Biochemist: The target is UMP kinase from Nitrososphaerota, or possibly one domain of it: MERRIVVKLSGRVFGDDIHLLRDYIDMFYTINDVQPIIVAGGGATARHYINHARASGADESTLDELGIQVSRLNAKLLICAAGDRSYPHVPHTLADVKTAAESGLMVMSGGLYPGQSTNGTAALIAERVGASMFLNATDVDGVYDSDPNIHKDAKIFKTITISKLQDILINNTSIAGGYDLLDIIALKTIQRSLITTRIIRATPDNLENILRHKKTDIGTLIQPD

The starting minibinder is: SNEELIRQVEEDIAFVKRRIRFRRRALKNPNITPKERKEYERIIKRLKAALKIFKKRKRRLRR

Co-folded model of the target and the binder:
């Protein structure tokens, strides 16, 4: 019996290493008891388009729509890498994601709605498809008690409650490019639906160790209050 | 529209049928390794399950 697992992949995965997507797909396909539902971030390409549009005077909802479109292009790259192991279309709504998940194939999604991050979108998808786990594969090893780029003595929490994480994010929101691991939509969704959530560094090895080898000590485990 | 949804699911059915046929032909290659055989058989099984779901969707869309 296959479990649905939502994985949000950092937009950095869609960078210059053109073979990395296949590495993720091949790794996911080795895991027999999981149906992966992958949410792609927009990455540097999204920032490029958004910076151009902002300089031309675009409003925030237009910037959000551009980010969504780029994340969906990245999801299409995942579909290309997966071939017939993937549902063939990028979903555009939560209902589309649920329909795609019913196929039993891997599902590749980008953003869905303006006004939320792809982290918030991934949490909503996890709720909608009844995912047993949400893995936020990002650019840091886990949740630090302060910004590790500023404070060399920052430490990773092995486990953290939603309330504690929210406190940390409030106290560390001031710095550009800062500590934006989960937005308020993601936190509320995880809490209300009791979604087992882990923040990890995006590597094929980390995901394989969690999903196939059942390792429990990678990154930060987020527990509902 | 409902007509657009029916067209999409028909394309999905055709795609899955084509991929099942391709993978079955690949299984007939005498040089296939045991690992590849296991992988292709697993892909075919999943594609056949997806095909059932797509056919069910098509019936629902036609009422």
């Amino acid at each position: 019996m296959e479990r649905r697992i939502v994985v949000k992949l950092s937009g950095r995965v869609f960078g210059d290493d053109i073979h990395l997507l296949r590495d993720y797909i091949d790794m996911f396909y080795t895991i027999n008891d999981v149906q992966p539902i992958i949410v792609a971030g927009g990455g540097a390409t999204a920032r490029h388009y958004i910076n151009h549009a902002r300089a031309s005077g675009a409003d925030e909802s237009t910037l959000d729509e551009l980010g969504i479109q780029v994340s969906r292009l990245n999801a299409k790259l995942l579909i290309c890498a997966a071939g017939d192991r993937s549902y063939p279309h990028v979903p555009h709504t939560l209902a589309d994601v649920k329909t795609a998940a019913e196929s039993g194939l891997m599902v590749m999604s980008g953003g869905l709605y303006p006004g939320q991050s792809t982290n918030g979108t991934a949490a909503l998808i996890a709720e909608r498809v009844g995912a047993s786990m949400f893995l936020n594969a990002t650019d840091v090893d886990g949740v630090y008690d302060s910004d590790p780029n500023i404070h060399k003595d920052a430490k990773i929490f092995k486990t953290i409650t939603i309330s504690k994480l929210q406190d940390i994010l409030i106290n560390n929101t001031s710095i550009a490019g800062g500590y934006d691991l989960l937005d308020i939509i993601a936190l509320k969704t995880i809490q209300r639906s009791l979604i087992t959530t882990r923040i990890i560094r995006a590597t094929p090895d980390n995901l394989e160790n969690i999903l196939r080898h059942k390792k429990t000590d990678i990154g930060t485990l987020i527990q509902p209050d | 529209s409902n007509e657009e949804l029916i067209r999409q699911v028909e394309e999905d059915i055709a795609f899955v049928k084509r991929r099942i046929r391709f993978r079955r032909r690949a299984l007939k290659n005498p040089n296939i390794t045991p690992k590849e055989r296991k992988e292709y058989e697993r892909i075919i099984k999943r594609l056949k399950a997806a095909l059932k779901i797509f056919k069910k969707r098509k019936r629902r869309l036609r009422r």

Structural biologist: Every structure here is a model, and every effect on binding comes from a calculation rather than an experiment.

Biochemist: What happens when the binder's Arg23, in helix 1, goes to Met?

Structural biologist: Computed binding drops sharply. Arg23 forms a salt bridge with Asp84 in a target loop, and the variant has no reliable docking position. Methionine is long and flexible but uncharged, so the charge probably matters. The starting design remains the current lead.

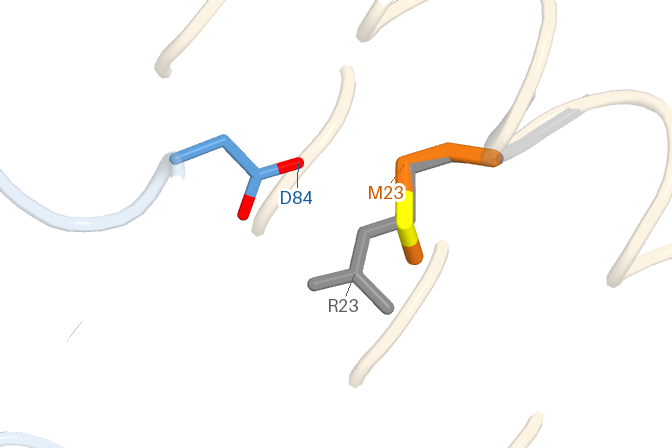
Arg23 to Met near target Asp84, overlaid on the earlier pose, with the old side chain gray, the new one orange and target residues blue. Throughout, dashed lines are the polar contacts of just the one model drawn; some don't hold up in repeat predictions, and the text doesn't count them.

Biochemist: And Arg23 to Ala, together with Ile43 to Leu in helix 2?

Structural biologist: The pair is predicted to be strongly deleterious, and no convincing complex emerges. Alanine cannot bridge to Asp84, while leucine reshapes a side chain that rests against the target's Tyr29 and Arg85. Losing the arginine may be explanation enough, so we learn little about leucine.

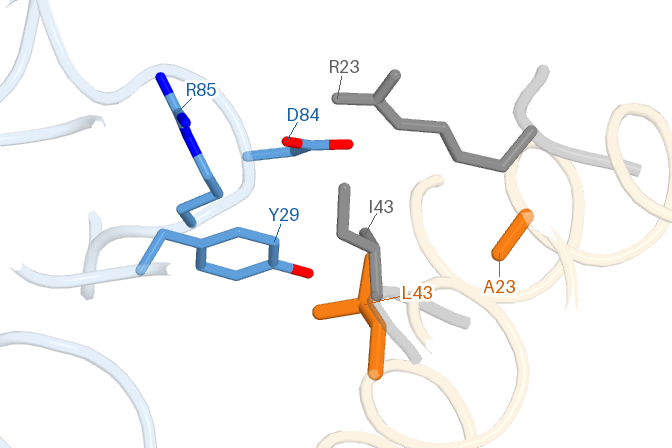
Arg23 to Ala and Ile43 to Leu, with target Tyr29, Asp84 and Arg85.

Biochemist: How about Arg46 to Lys and Arg57 to Tyr, both in helix 2?

Structural biologist: That variant is predicted to bind more weakly. Lys46 keeps the salt bridge to target Glu2 and trades packing on Tyr29 for a hydrogen bond to the Gly104 backbone. The binder's Arg42 also gains a bridge to Glu2. Tyr57, however, makes no lasting contact, whereas Arg57 hydrogen-bonds to target Tyr87 and the Thr99 backbone and lies against Thr99. That loss is the likelier cause, though the substitutions come together.

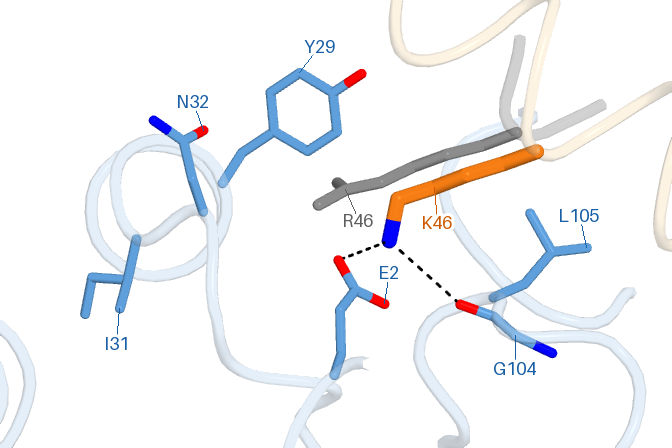
Arg46 to Lys, with target Glu2, Tyr29, Asn32 and Gly104 among the surrounding residues.

Biochemist: What do Asp12 to Met, in helix 1, and Ile43 to Tyr do?

Structural biologist: They are predicted to impair binding severely, leaving the binder's placement uncertain. Methionine gives up the carboxylate that hydrogen-bonds to target His89, and tyrosine may be too bulky beside Tyr29 and Arg85. Either could be responsible.

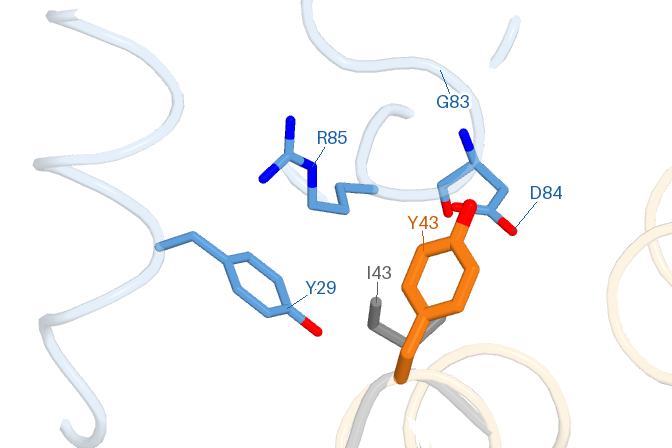
Ile43 to Tyr near target Tyr29, Asp84 and Arg85, overlaid on the earlier pose.

Biochemist: Take Arg19 to Gln, in helix 1, on its own.

Structural biologist: Computed binding falls a long way. Arg19 both lies against target Asp84 and forms a salt bridge with it, and with glutamine the model finds no dependable pose. A shorter, neutral amide presumably cannot replace that pairing.

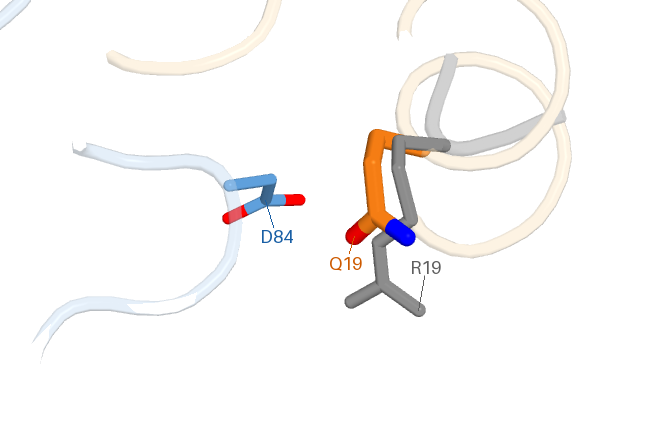
Arg19 to Gln near target Asp84, overlaid on the earlier pose.

Biochemist: What about Ala50 to Thr, in helix 2?

Structural biologist: Much weaker binding is predicted, with no well-defined complex. The alanine methyl sits against the target's Ser103 and Leu105. Threonine branches right next to the backbone, so it may crowd that spot, and it also favors helices less than alanine does.

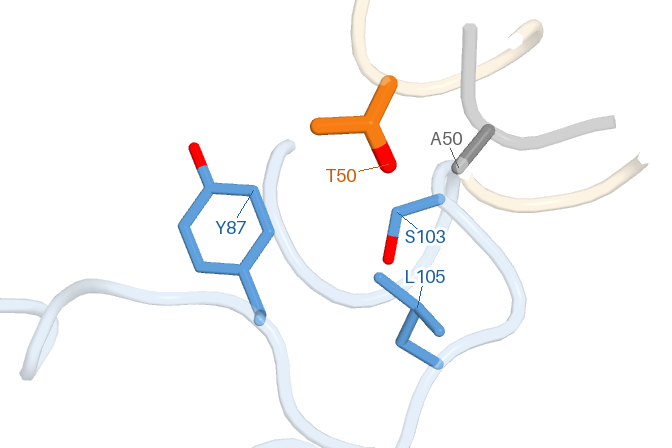
Ala50 to Thr, with target Tyr87, Ser103 and Leu105.

Biochemist: Suppose Arg19 goes to Tyr and Arg23 to Gln.

Structural biologist: The combination is predicted to be deleterious. The salt bridges to Asp84 disappear and the binder docks differently. Tyr19 lies against the target's Thr45 and Tyr49 and hydrogen-bonds to their backbones, while Gln23 only grazes His48 and His52. The shift suggests that the arginines help hold the binder at its original site.

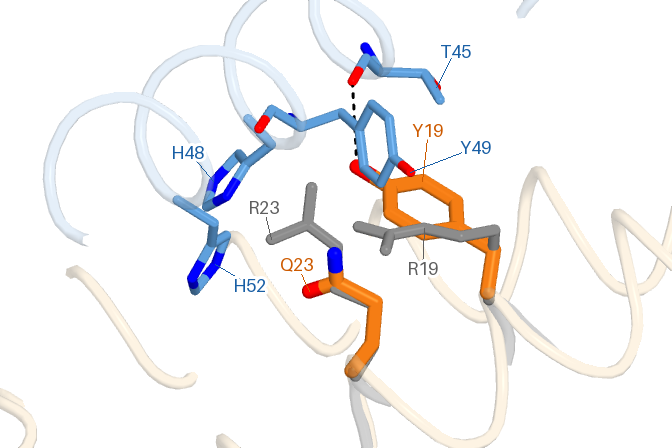
Arg19 to Tyr and Arg23 to Gln near target Thr45, His48, Tyr49 and His52, with the old binder overlaid on the new pose.

Biochemist: How does Leu47 to Gln, in helix 2, fare?

Structural biologist: It is predicted to impair binding greatly, and the docking becomes unreliable. Leu47 presses against target Asp84. Even beside a charged residue, a compact hydrocarbon can provide a close fit, which a polar amide probably fails to reproduce.

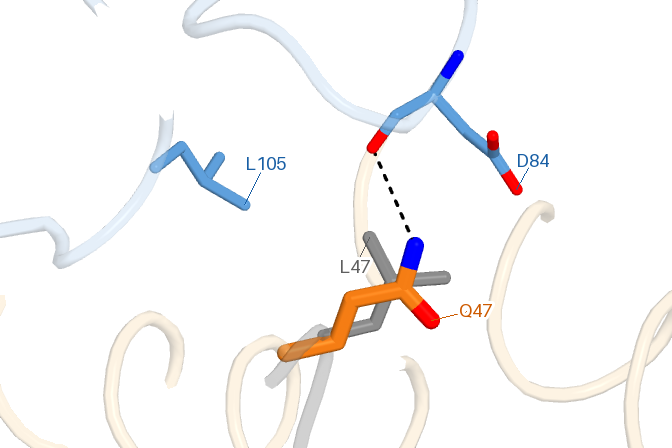
Leu47 to Gln, with target Asp84 and Leu105.

Biochemist: And Asp12 to Leu with Leu47 to Phe?

Structural biologist: Computed binding goes down steeply, without a credible bound arrangement. Leu12 cannot hydrogen-bond to target His89, and a rigid ring at 47 may fit poorly against Asp84. Both nonpolar replacements for Asp12 come with another substitution, so the case for aspartate is only suggestive.

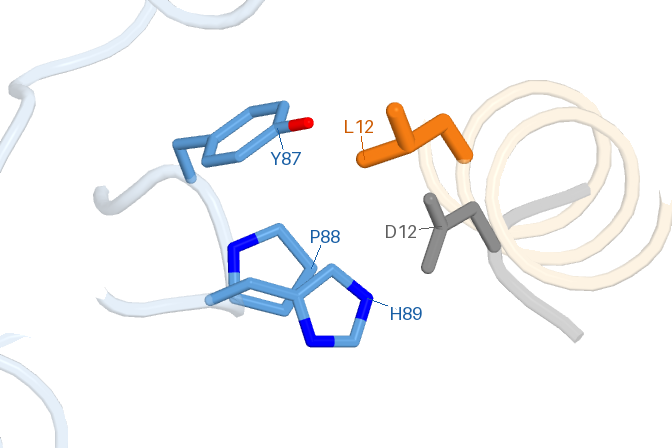
Asp12 to Leu, with target Tyr87, Pro88 and His89.

Biochemist: What comes of Arg19 to Tyr with Arg46 to Asn?

Structural biologist: This variant is predicted to bind far more weakly, and it settles into no clear position. Position 19 loses the charge that pairs with target Asp84, and position 46 the charge that pairs with Glu2. Both losses plausibly hurt, but their shares can't be separated.

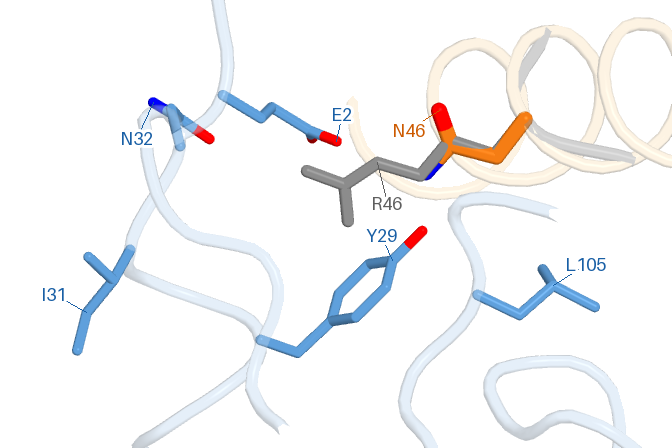
Arg46 to Asn near target Glu2, Tyr29, Asn32 and Leu105, overlaid on the earlier pose.

Biochemist: What does Ala50 to Ile give?

Structural biologist: A large fall in computed binding, with no trustworthy pose. Isoleucine is nonpolar, so threonine's hydroxyl is unlikely to be the whole problem here. Both are branched and larger than alanine, which suggests little room against target Ser103 and Leu105. The starting design is still the current lead.

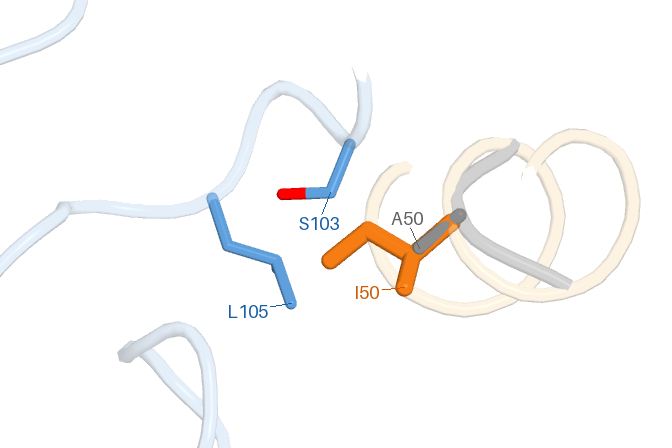
Ala50 to Ile near target Ser103 and Leu105, overlaid on the earlier pose.

Biochemist: How about Ile43 to Thr with Arg46 to Lys?

Structural biologist: Together they are predicted to improve binding, and this becomes the current lead. Where isoleucine packs against target Tyr29 and Arg85, the threonine hydroxyl now hydrogen-bonds to Tyr29. Lys46 keeps the Glu2 salt bridge but leaves Tyr29, and the binder's Arg42 gains a bridge to Glu2, as in the earlier Lys46 round. The new polar contacts seem to outweigh lost packing, including that of binder Ala50 on Ser103 and binder Ile53 on Glu102. Neither substitution appears alone, so the credit belongs to the pair.

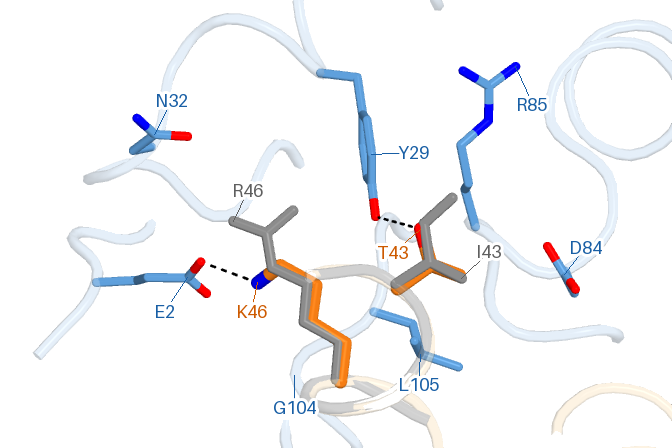
Ile43 to Thr and Arg46 to Lys, with target Glu2, Tyr29, Asp84 and Arg85 among the surrounding residues.

Biochemist: With Thr43 and Lys46 in place, what does Gln8 to Phe do in helix 1?

Structural biologist: It is predicted to be highly deleterious. Gln8 rests against target His89, and the variant can't be placed with any certainty. Aromatic rings can stack on histidine, but here a flexible polar side chain seems to fit better. Gln8 stays.

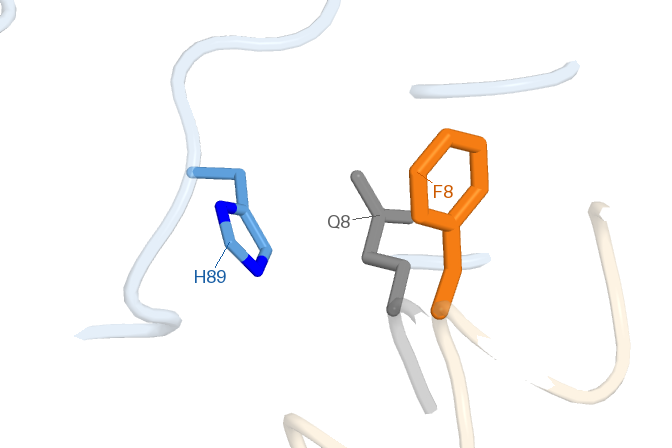
Gln8 to Phe, with target His89.

Biochemist: And Phe15 to Trp, also in helix 1?

Structural biologist: Computed binding rises substantially. Phenylalanine packs on target Asp84, and tryptophan keeps that contact while also reaching Pro88. The binder's Ile53 regains its contact with Glu102 as well. Proline rings sit well against aromatic faces, so the broader indole probably covers this loop more fully. Trp15 joins Thr43 and Lys46 in the current lead.

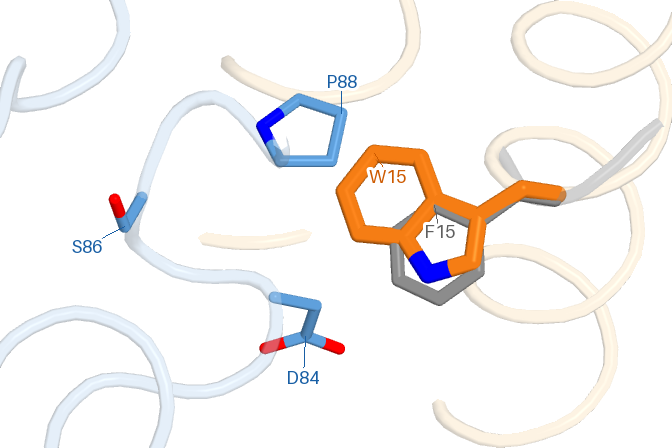
Phe15 to Trp, with target Asp84, Ser86 and Pro88.

Biochemist: What about Arg18 to Ala, in helix 1, with Arg19 to Lys?

Structural biologist: The variant is predicted to bind much more weakly than the current lead. Lys19 still touches target Asp84 but loses the salt bridge, and a new hydrogen bond from binder Gln8 to His89 evidently doesn't compensate. Neither Arg18 nor Ala18 holds a steady contact with the target.

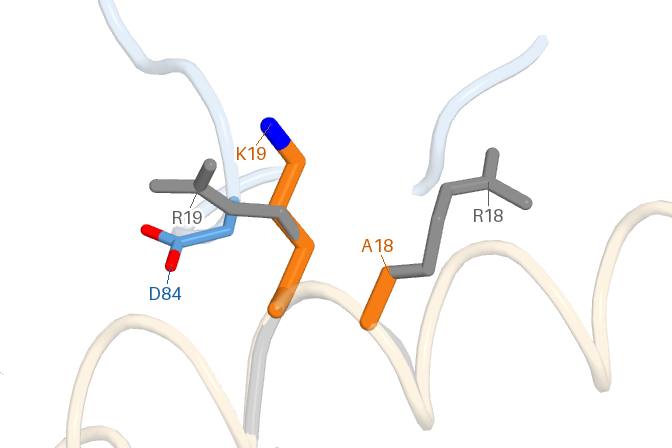
Arg18 to Ala and Arg19 to Lys, with target Asp84.

Biochemist: And Arg19 to Lys alone?

Structural biologist: Computed binding goes down, though by less. Again the packing on Asp84 survives and the salt bridge doesn't. Charge alone seems insufficient, perhaps because the bridge needs arginine's reach and broad guanidinium group. The comparison also suggests that Arg18 contributes, in a way the contacts don't explain. Both arginines stay.

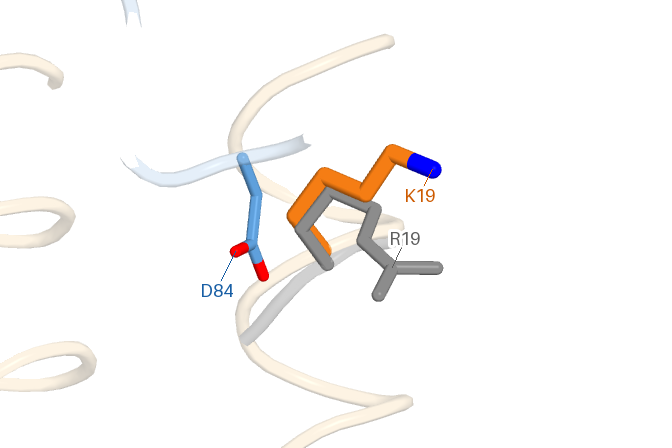
Arg19 to Lys, with target Asp84.

Biochemist: What happens with Gln8 to Phe plus Ile53 to Phe, in helix 2?

Structural biologist: The pair is predicted to impair binding heavily. Phe8 fails to keep glutamine's contact with target His89. Phe53 retains the packing on Glu102 and Ser103 and extends it to Thr99. Since Phe8 alone is strongly deleterious in the earlier prediction, it may account for the drop, leaving Phe53's own effect unknown. Neither is kept.

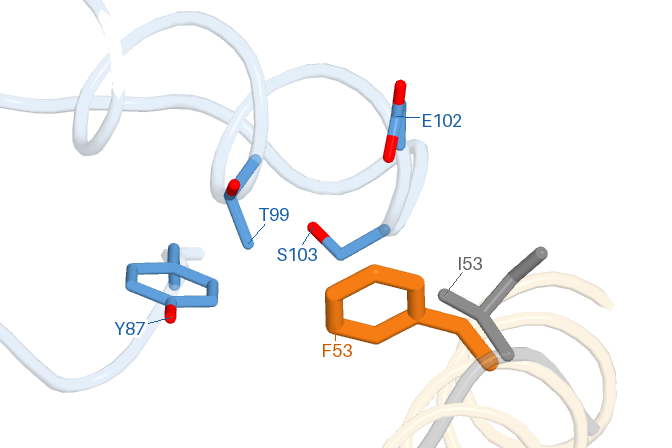
Ile53 to Phe, with target Tyr87, Thr99, Glu102 and Ser103.

Biochemist: Which design comes out best overall?

Structural biologist: The one carrying Phe15 to Trp, Ile43 to Thr and Arg46 to Lys. It is predicted to bind far more tightly than the start, with a confidently modelled interface.

Its sequence is: SNEELIRQVEEDIAWVKRRIRFRRRALKNPNITPKERKEYERTIKKLKAALKIFKKRKRRLRR

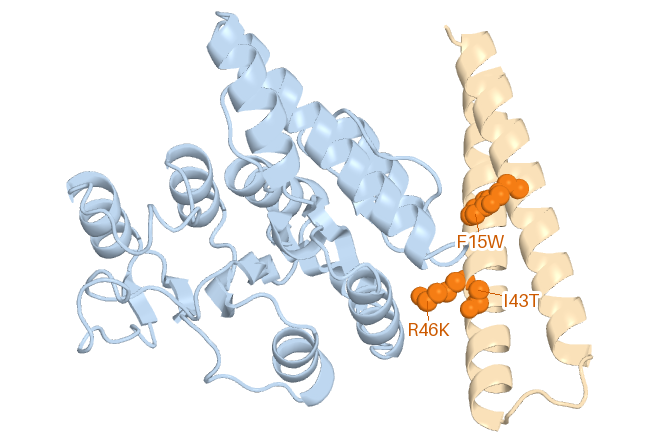
The final complex, with the target pale blue, the binder pale orange and the side chains that differ from the start as orange spheres.

Biochemist: So what does this target want from a binder?

Structural biologist: The predictions favor a close grip on the target loop from Asp84 to His89. That means arginines at binder positions 19 and 23 to pair with Asp84, leucine at 47 beside it, and tryptophan at 15 reaching Pro88. Polar Gln8 and Asp12 meet His89.

Around the target's Glu2 and Tyr29, they favor Thr43 and Lys46 together, with Arg42 bonding to Glu2, Asn32 and the Tyr29 backbone, and Glu39 pairing with target Arg85. Further along helix 2, a small Ala50 fits against Leu105, while Ile53 and Phe54 pack on the target helix bearing Glu102 and Ser103. Arg57 hydrogen-bonds to Tyr87 and Thr99. Glu39, Arg42 and Phe54 are never varied, so their roles rest on modelled contacts alone.

The predictions argue against neutralizing Arg19 or Arg23, and against even lysine at 19. They also disfavor branched side chains at 50, glutamine at 47 and phenylalanine at 8. Replacing Asp12, Arg18 or Arg57 looks risky too, though that evidence comes only from paired substitutions.